Nanobody edits against a mannose/fructose-specific phosphotransferase IIA component

The starting design is a nanobody modelled against the mannose/fructose-specific IIA component of a Bacillota phosphotransferase system.

Target sequence: MKVIVVSHGSYARGLVDTAQMIAGEQEDLEAFGLEPEESVDTLREKIRESIEQTSEGEEVLILTDLFYGSPFNTVISLMSECDLYHVTGINLPLMMEVVMGRYAGKSAQEVCKDLLKAAPETVKDVRELYKEVEE

Starting nanobody: QVQLQESGGGLVQPGGSLRLSCAASGSILNANLVGWYRQVPGKERELVATIIGAIYTYFADSARGRFTISRGNAKNTVYLQMNNLKPEDTAVYYCWSGSFKNRREETWGQGTQVTVSS

The predicted pose of the binder on its target:
Amino acid sequence: MKVIVVSHGSYARGLVDTAQMIAGEQEDLEAFGLEPEESVDTLREKIRESIEQTSEGEEVLILTDLFYGSPFNTVISLMSECDLYHVTGINLPLMMEVVMGRYAGKSAQEVCKDLLKAAPETVKDVRELYKEVEE
Amino acid sequence: QVQLQESGGGLVQPGGSLRLSCAASGSILNANLVGWYRQVPGKERELVATIIGAIYTYFADSARGRFTISRGNAKNTVYLQMNNLKPEDTAVYYCWSGSFKNRREETWGQGTQVTVSS
């Protein structure tokens, strides 16, 4: 499974770099950022090129930063012509779930399902957690 | 050369708890993946839980919320705490160490039997 992270600015690169600090270097894991001066068409072609370089029969999972953002919309436009999976709202805990799910041999569809299940648990109000410990 | 040895298996009633231990005879510090698989007779081994880069814990759906995984203080021991055990948790449990770079460089323990039965 090839994994591509797409974001505004350097967010995608930061996620990929951080995931690799924790898990070590990962093959078939790429990041693309939309810079303020860069056109959406340029981003779209970079992503398309990466999809086309994917081995035959291998699935593609694309992860974007913000629902309805330019990176998200760019990936949506590619879904009409490329067979790919797409999850938006990616964060570091979810990125770690992707890395391990892929290693465990899960399909892209299974990984997407797992991300939706995990998402509510990735952000915690730590003050509220302390109140539970005091009970 | 790393060797892995499991202990703590046994017979337990449904709803009970067990703690599995894995002792490493070599250093498993900085291993990419350290954790537990299980095997039901006639089926392939399945991942139960792993620690990624000594920091992040990952769980199979069947284990999530019921099991926890940790390392000992010296990081030569890996623990699997299994709570609220069910008959479907009956299996041979293997300690395991692996790498994202080379899946053929996996190390397996001998296994410990866990039986959940009334």

Numbering runs sequentially along each chain, not by antibody convention. All structures and outcomes here are computed, and none has been confirmed by experiment.

The nanobody sits on a largely helical patch. Its CDR2 covers target Ile22, Ala23, Met96 and Met100, with binder Tyr56 hydrogen-bonding to target Glu97 and the Pro93 backbone. Binder Leu33 in CDR1 and Trp96, Phe100, Arg103 and Glu106 in CDR3 surround target Tyr103. Each step is compared with the parent sequence, the best design so far, and its edits carry forward only if they improve on it.

Step 1. Changing isoleucine 52 to valine, tyrosine 58 to tryptophan and serine 99 to asparagine pushes predicted binding upward. In CDR2, Val52 keeps target Ala23 and Met100 but loses Met96. Trp58 stays against target Met100 and trades a hydrogen bond to Lys106 for one to Glu97. Asn99 in CDR3 only grazes target Tyr103, as serine did, while binder Phe100 gains Met100. Better enclosure of that methionine may help, though no edit is isolated. All three carry forward.

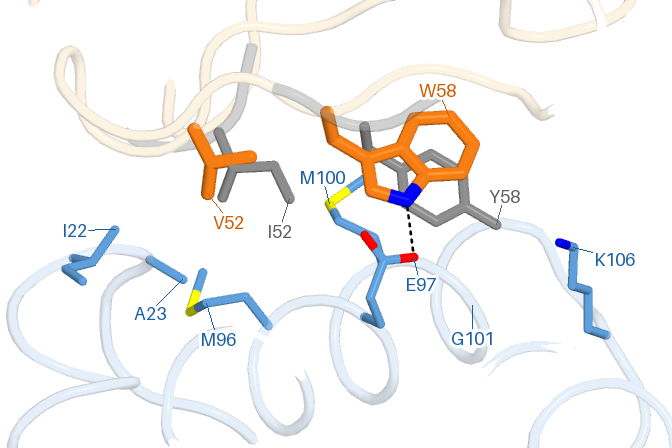
Isoleucine 52 to valine and tyrosine 58 to tryptophan near target Ala23, Glu97 and Met100, with old side chains gray, new ones orange and target residues blue. In every panel, a dashed line is a polar contact in that particular model; some don't hold up in repeat predictions, and the text doesn't count them.

Step 2. Edits: leucine 33 to phenylalanine and phenylalanine 100 to glutamine; predicted binding: weakened relative to the parent sequence. Phe33 keeps leucine's partners, target Met100 and Tyr103. Gln100 holds target Gln26 and Tyr103 but gives up Ala23, Val99 and Met100. A polar amide probably suits this greasy patch poorly, and new contacts elsewhere with target Ile22 and Ala23 do not compensate.

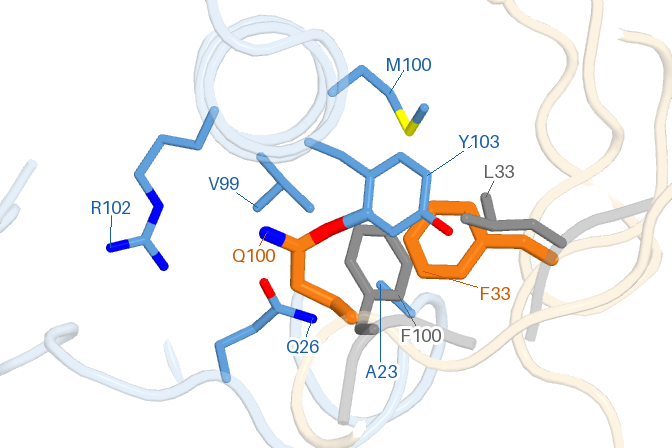
Phenylalanine 100 to glutamine and leucine 33 to phenylalanine, with target Val99, Met100 and Tyr103.

Step 3. What valine 52 to isoleucine, glycine 53 to serine and tryptophan 58 to serine do to predicted binding is reduce it sharply. The model cannot place this variant reliably, so its contacts are unknown. Ile52 was accommodated at the start, which points toward crowding at 53, beside target Ile22, or loss of the ring covering target Met100.

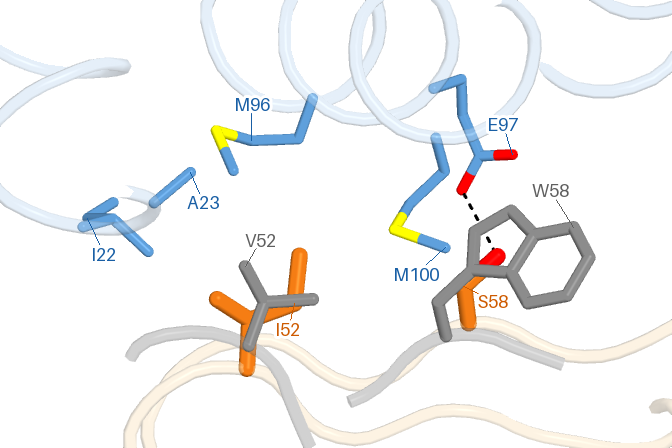
Valine 52 to isoleucine and tryptophan 58 to serine, with target Ala23, Glu97 and Met100.

Step 4. Glycine 53 to leucine, asparagine 99 to tryptophan and phenylalanine 100 to asparagine drive predicted binding far down. No dependable pose emerges. Two marginal contact positions gain bulk, while binder position 100 loses the ring that spanned target Ala23, Val99 and Tyr103. Either change could be responsible.

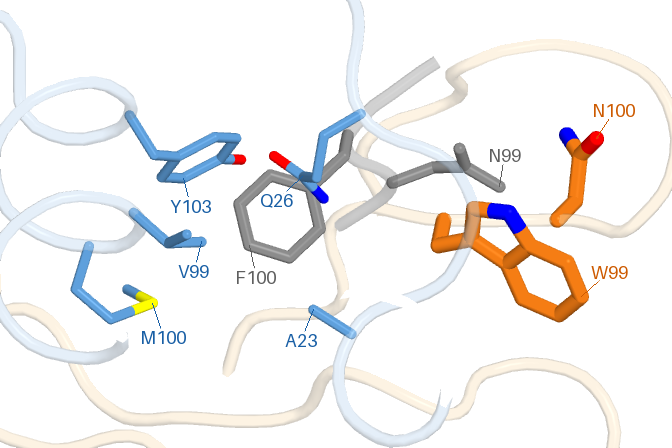
Phenylalanine 100 to asparagine and asparagine 99 to tryptophan, overlaid on the parent pose by target Val99 and Tyr103.

Step 5. Edits: tryptophan 58 to tyrosine and arginine 103 to proline; predicted binding: weaker than the parent sequence. The placement is uncertain. In the parent, binder Arg103 lies against target Tyr103 and hydrogen-bonds to its backbone. Proline has neither the reach nor a donor, and it could also distort CDR3.

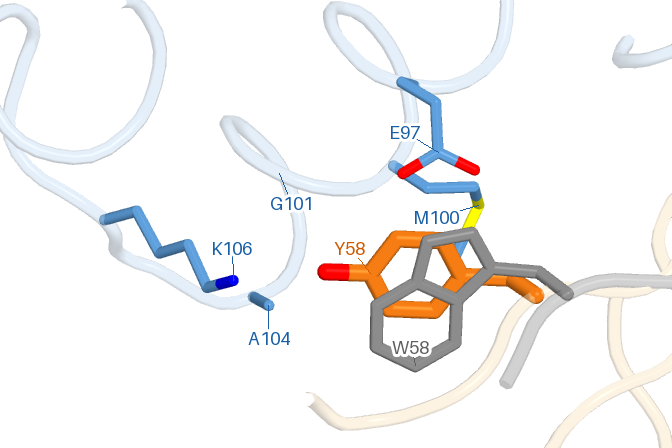
Tryptophan 58 to tyrosine, with target Glu97, Met100 and Lys106.

Step 6. The predicted effect of threonine 50 to proline, tyrosine 56 to serine and arginine 103 to lysine is a large loss of binding. Thr50 and Tyr56 rested on target Met100 and Met96, respectively. Proline may disturb the strand, serine offers little surface, and lysine lacks arginine's flat guanidinium, but without a trustworthy pose these remain guesses.

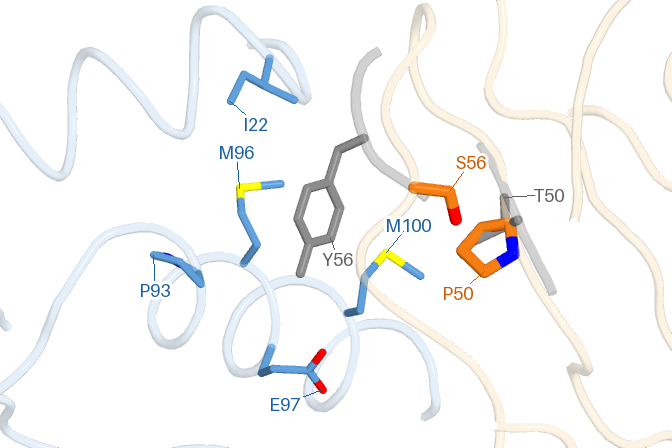
Tyrosine 56 to serine and threonine 50 to proline, overlaid on the parent pose by target Met96 and Met100.

Step 7. Valine 52 to tryptophan with phenylalanine 100 to serine sends predicted binding steeply downward. The complex is not modelled convincingly. Tryptophan may be too large for valine's place between target Ala23 and Met100, while serine would leave the neighbouring hydrophobic surface uncovered.

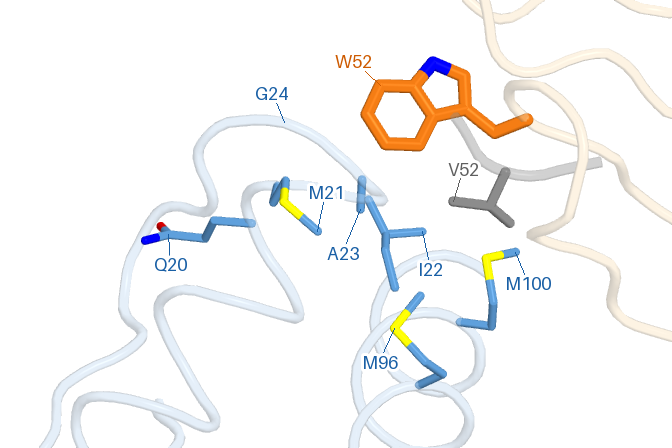
Valine 52 to tryptophan, overlaid on the parent pose by target Ile22, Ala23 and Met100.

Step 8. Edits: leucine 33 to phenylalanine, isoleucine 55 to leucine and asparagine 99 to serine; predicted binding: much weakened. No reliable pose results, and the earlier contacts do not explain why. Phe33 reached target Met100 and Tyr103 in step 2, Ser99 is the starting residue, and Leu55 keeps the hydrophobic character that faced target Ile22.

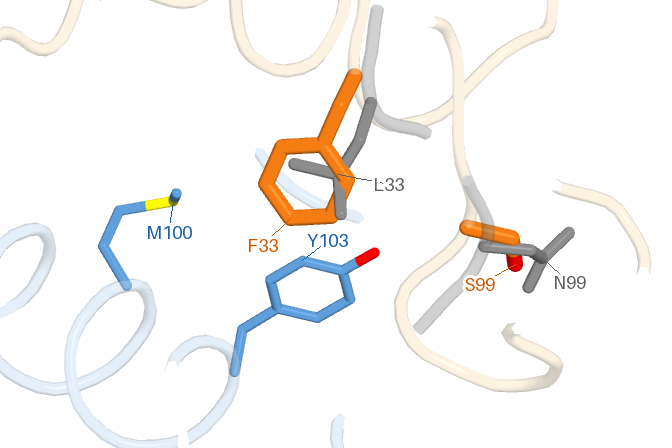
Leucine 33 to phenylalanine and asparagine 99 to serine, with target Met100 and Tyr103.

Step 9. What leucine 33 to proline, tyrosine 56 to phenylalanine and arginine 103 to asparagine do to computed binding is cut it heavily. The docking is unresolved. Phe56 retains a ring for target Met96 but has no hydroxyl, and the other edits shorten side chains that flanked target Tyr103, plausibly exposing it.

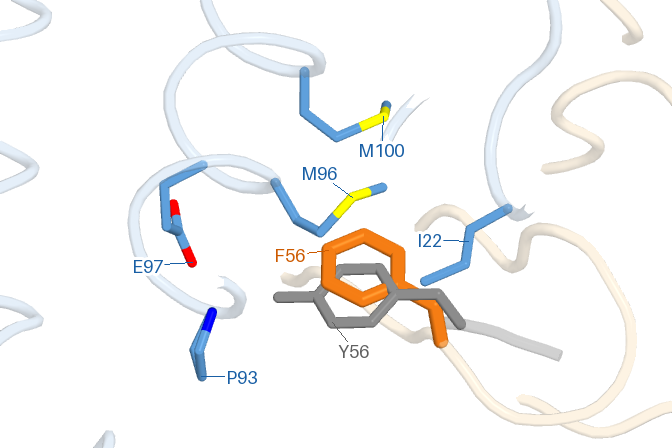
Tyrosine 56 to phenylalanine, with target Pro93, Met96 and Glu97.

Step 10. Glycine 53 to valine and glycine 98 to leucine push predicted binding far lower, with no settled pose. Gly53 only brushed target Ile22, and Gly98 in CDR3 had no consistent partner. These glycines may provide clearance or backbone angles that branched residues cannot.

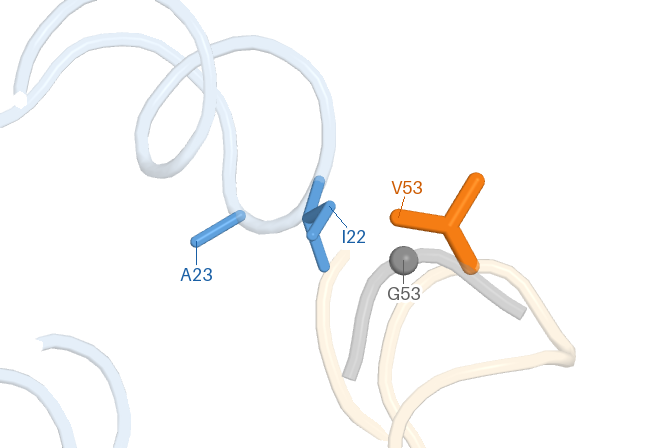
Glycine 53 to valine, overlaid on the parent pose by target Ile22 and Ala23.

Step 11. Edits: isoleucine 55 to valine, tryptophan 58 to phenylalanine and arginine 103 to phenylalanine; predicted binding: far below the parent sequence. The placement is again unreliable. Val55 remains hydrophobic, but the phenylalanines cannot donate the hydrogen bonds that went to target Glu97 and the Tyr103 backbone, which may matter.

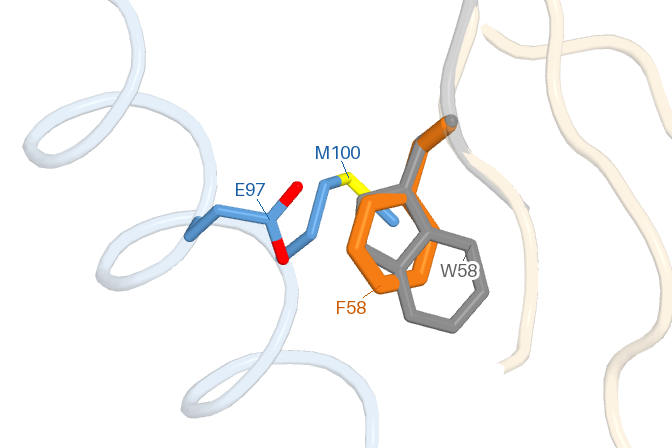
Tryptophan 58 to phenylalanine, overlaid on the parent pose by target Glu97 and Met100.

Step 12. The predicted effect of glycine 53 to asparagine with tryptophan 58 to tyrosine is reduced binding. The pose is doubtful. Tyr58 was accommodated in the starting design, so suspicion falls partly on adding a side chain beside target Ile22, although the smaller ring over Met100 may contribute.

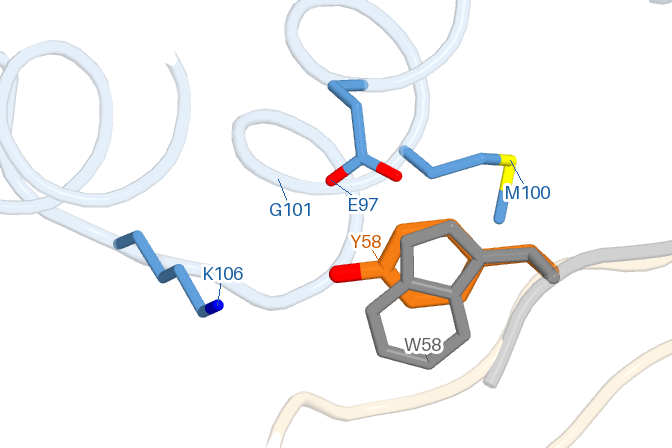
Tryptophan 58 to tyrosine, with target Glu97, Met100 and Lys106.

Step 13. Isoleucine 55 to arginine and lysine 101 to tyrosine pull predicted binding sharply down. The model finds no secure placement. Arginine brings charge to the hydrophobic spot facing target Ile22, while tyrosine removes a CDR3 positive charge near target Glu25. Both are plausible mismatches.

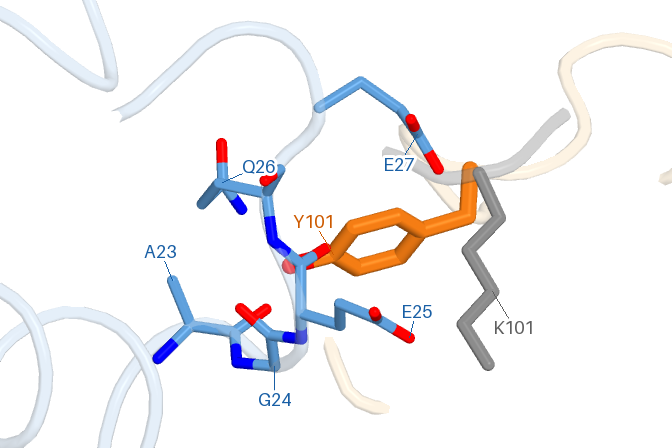
Lysine 101 to tyrosine, overlaid on the parent pose by target Glu25, Gln26 and Glu27.

Step 14. Edits: isoleucine 55 to valine and lysine 101 to arginine; predicted binding: essentially unchanged. Val55 still rests on target Ile22, and Arg101 skims target Glu27 instead of Glu25. Both edits conserve the local chemistry, and neither is kept.

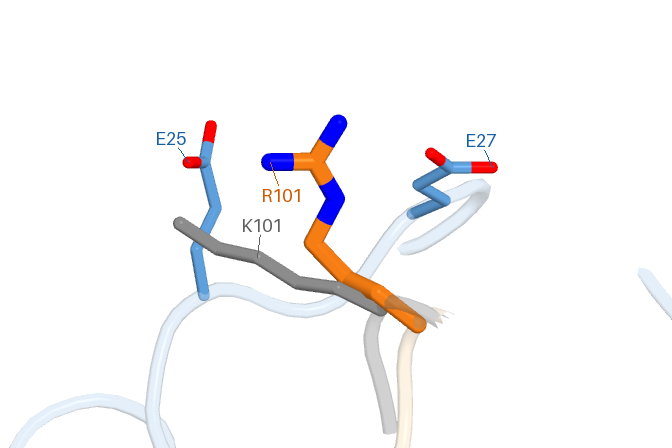
Lysine 101 to arginine, with target Glu25 and Glu27.

Step 15. What tryptophan 58 to serine and tryptophan 96 to valine do to predicted binding is lower it greatly. No credible pose remains. The rings lay on target Met100 and Tyr103, respectively, and the short replacements probably cannot cover either.

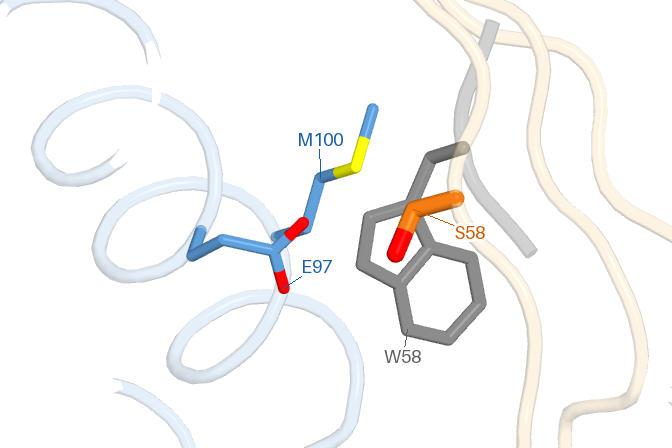
Tryptophan 58 to serine, with target Glu97 and Met100.

Step 16. Tryptophan 58 to methionine and phenylalanine 100 to serine move predicted binding far downward, leaving the pose undetermined. Methionine is hydrophobic but cannot donate a hydrogen bond to target Glu97, and both edits remove a ring from target Met100, a likely cost.

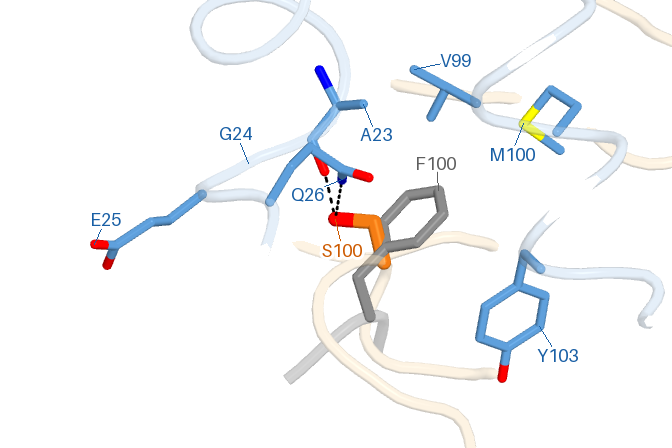
Phenylalanine 100 to serine, with target Ala23, Val99, Met100 and Tyr103.

Step 17. Edits: alanine 54 to glycine and isoleucine 55 to valine; predicted binding: greatly improved. Position 54 has no stable target contact before or after, Val55 stays on target Ile22, and binder Asp61 loses its salt bridge to target Lys117. The contacts do not explain the gain. Since Val55 was part of a neutral pair in step 14, glycine may be easing the CDR2 turn, but it is not tested alone. Both edits carry forward.

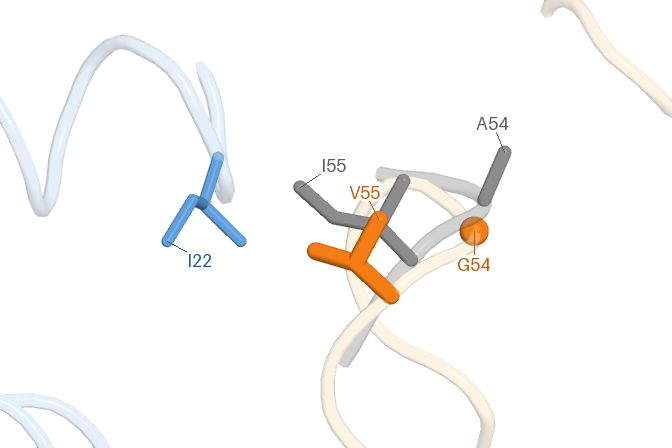
Alanine 54 to glycine and isoleucine 55 to valine, with target Ile22.

Step 18. The predicted effect of asparagine 32 to threonine with glutamate 105 to aspartate is improved binding. In CDR1, Asn32 only grazed target Ala23 and Gly24, whereas Thr32 sits against Ala23, perhaps helped by its methyl group. Position 105 in CDR3 has no lasting contact either way, and binder Lys101 loses some packing against target Glu25. Both edits are kept, and their shares cannot be separated.

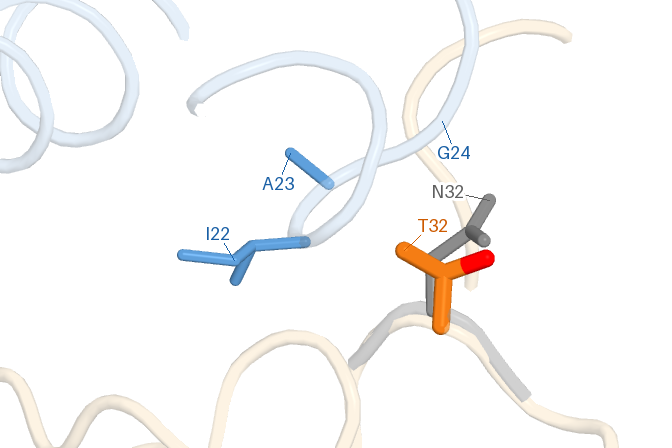
Asparagine 32 to threonine, with target Ile22, Ala23 and Gly24.

The best design combines steps 1, 17 and 18. It is predicted to bind far better than the start, with moderate confidence in the modelled interface.

Final nanobody: QVQLQESGGGLVQPGGSLRLSCAASGSILNATLVGWYRQVPGKERELVATIVGGVYTWFADSARGRFTISRGNAKNTVYLQMNNLKPEDTAVYYCWSGNFKNRRDETWGQGTQVTVSS

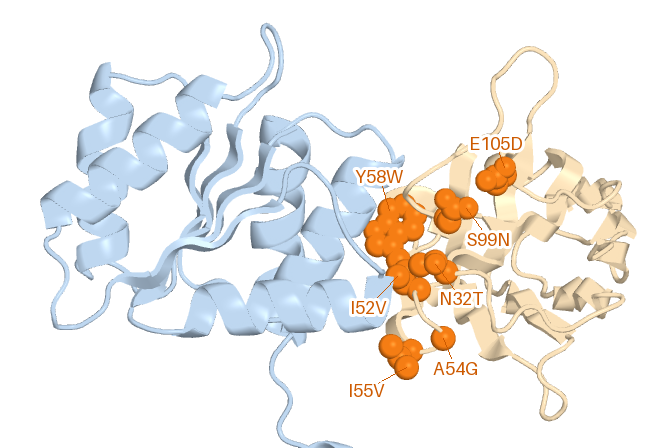
The whole final complex, with the target pale blue, the binder pale orange and side chains that differ from the start as orange spheres.

The predictions favor hydrophobic cover for target Met100 and Tyr103, supplied by binder Leu33, Trp58, Trp96 and especially the wide-reaching Phe100. Around target Ile22 and Ala23 they favor compact residues, namely Thr32, Val52 and Val55, with glycines at 53 and 54. The rim appears to want polar partners: in the final model, binder Tyr56 and Arg64 engage target Glu97, binder Arg103 and Glu106 hydrogen-bond to target Tyr103, and binder Lys101 and Asp61 form salt bridges with target Glu25 and Lys106, respectively.

The predictions disfavor variants that replace binder Trp58 or Arg103, put a polar residue at 100, add a side chain at 53, or introduce proline at contact positions. Every edit came in combination, so these preferences are inferred from patterns across the steps.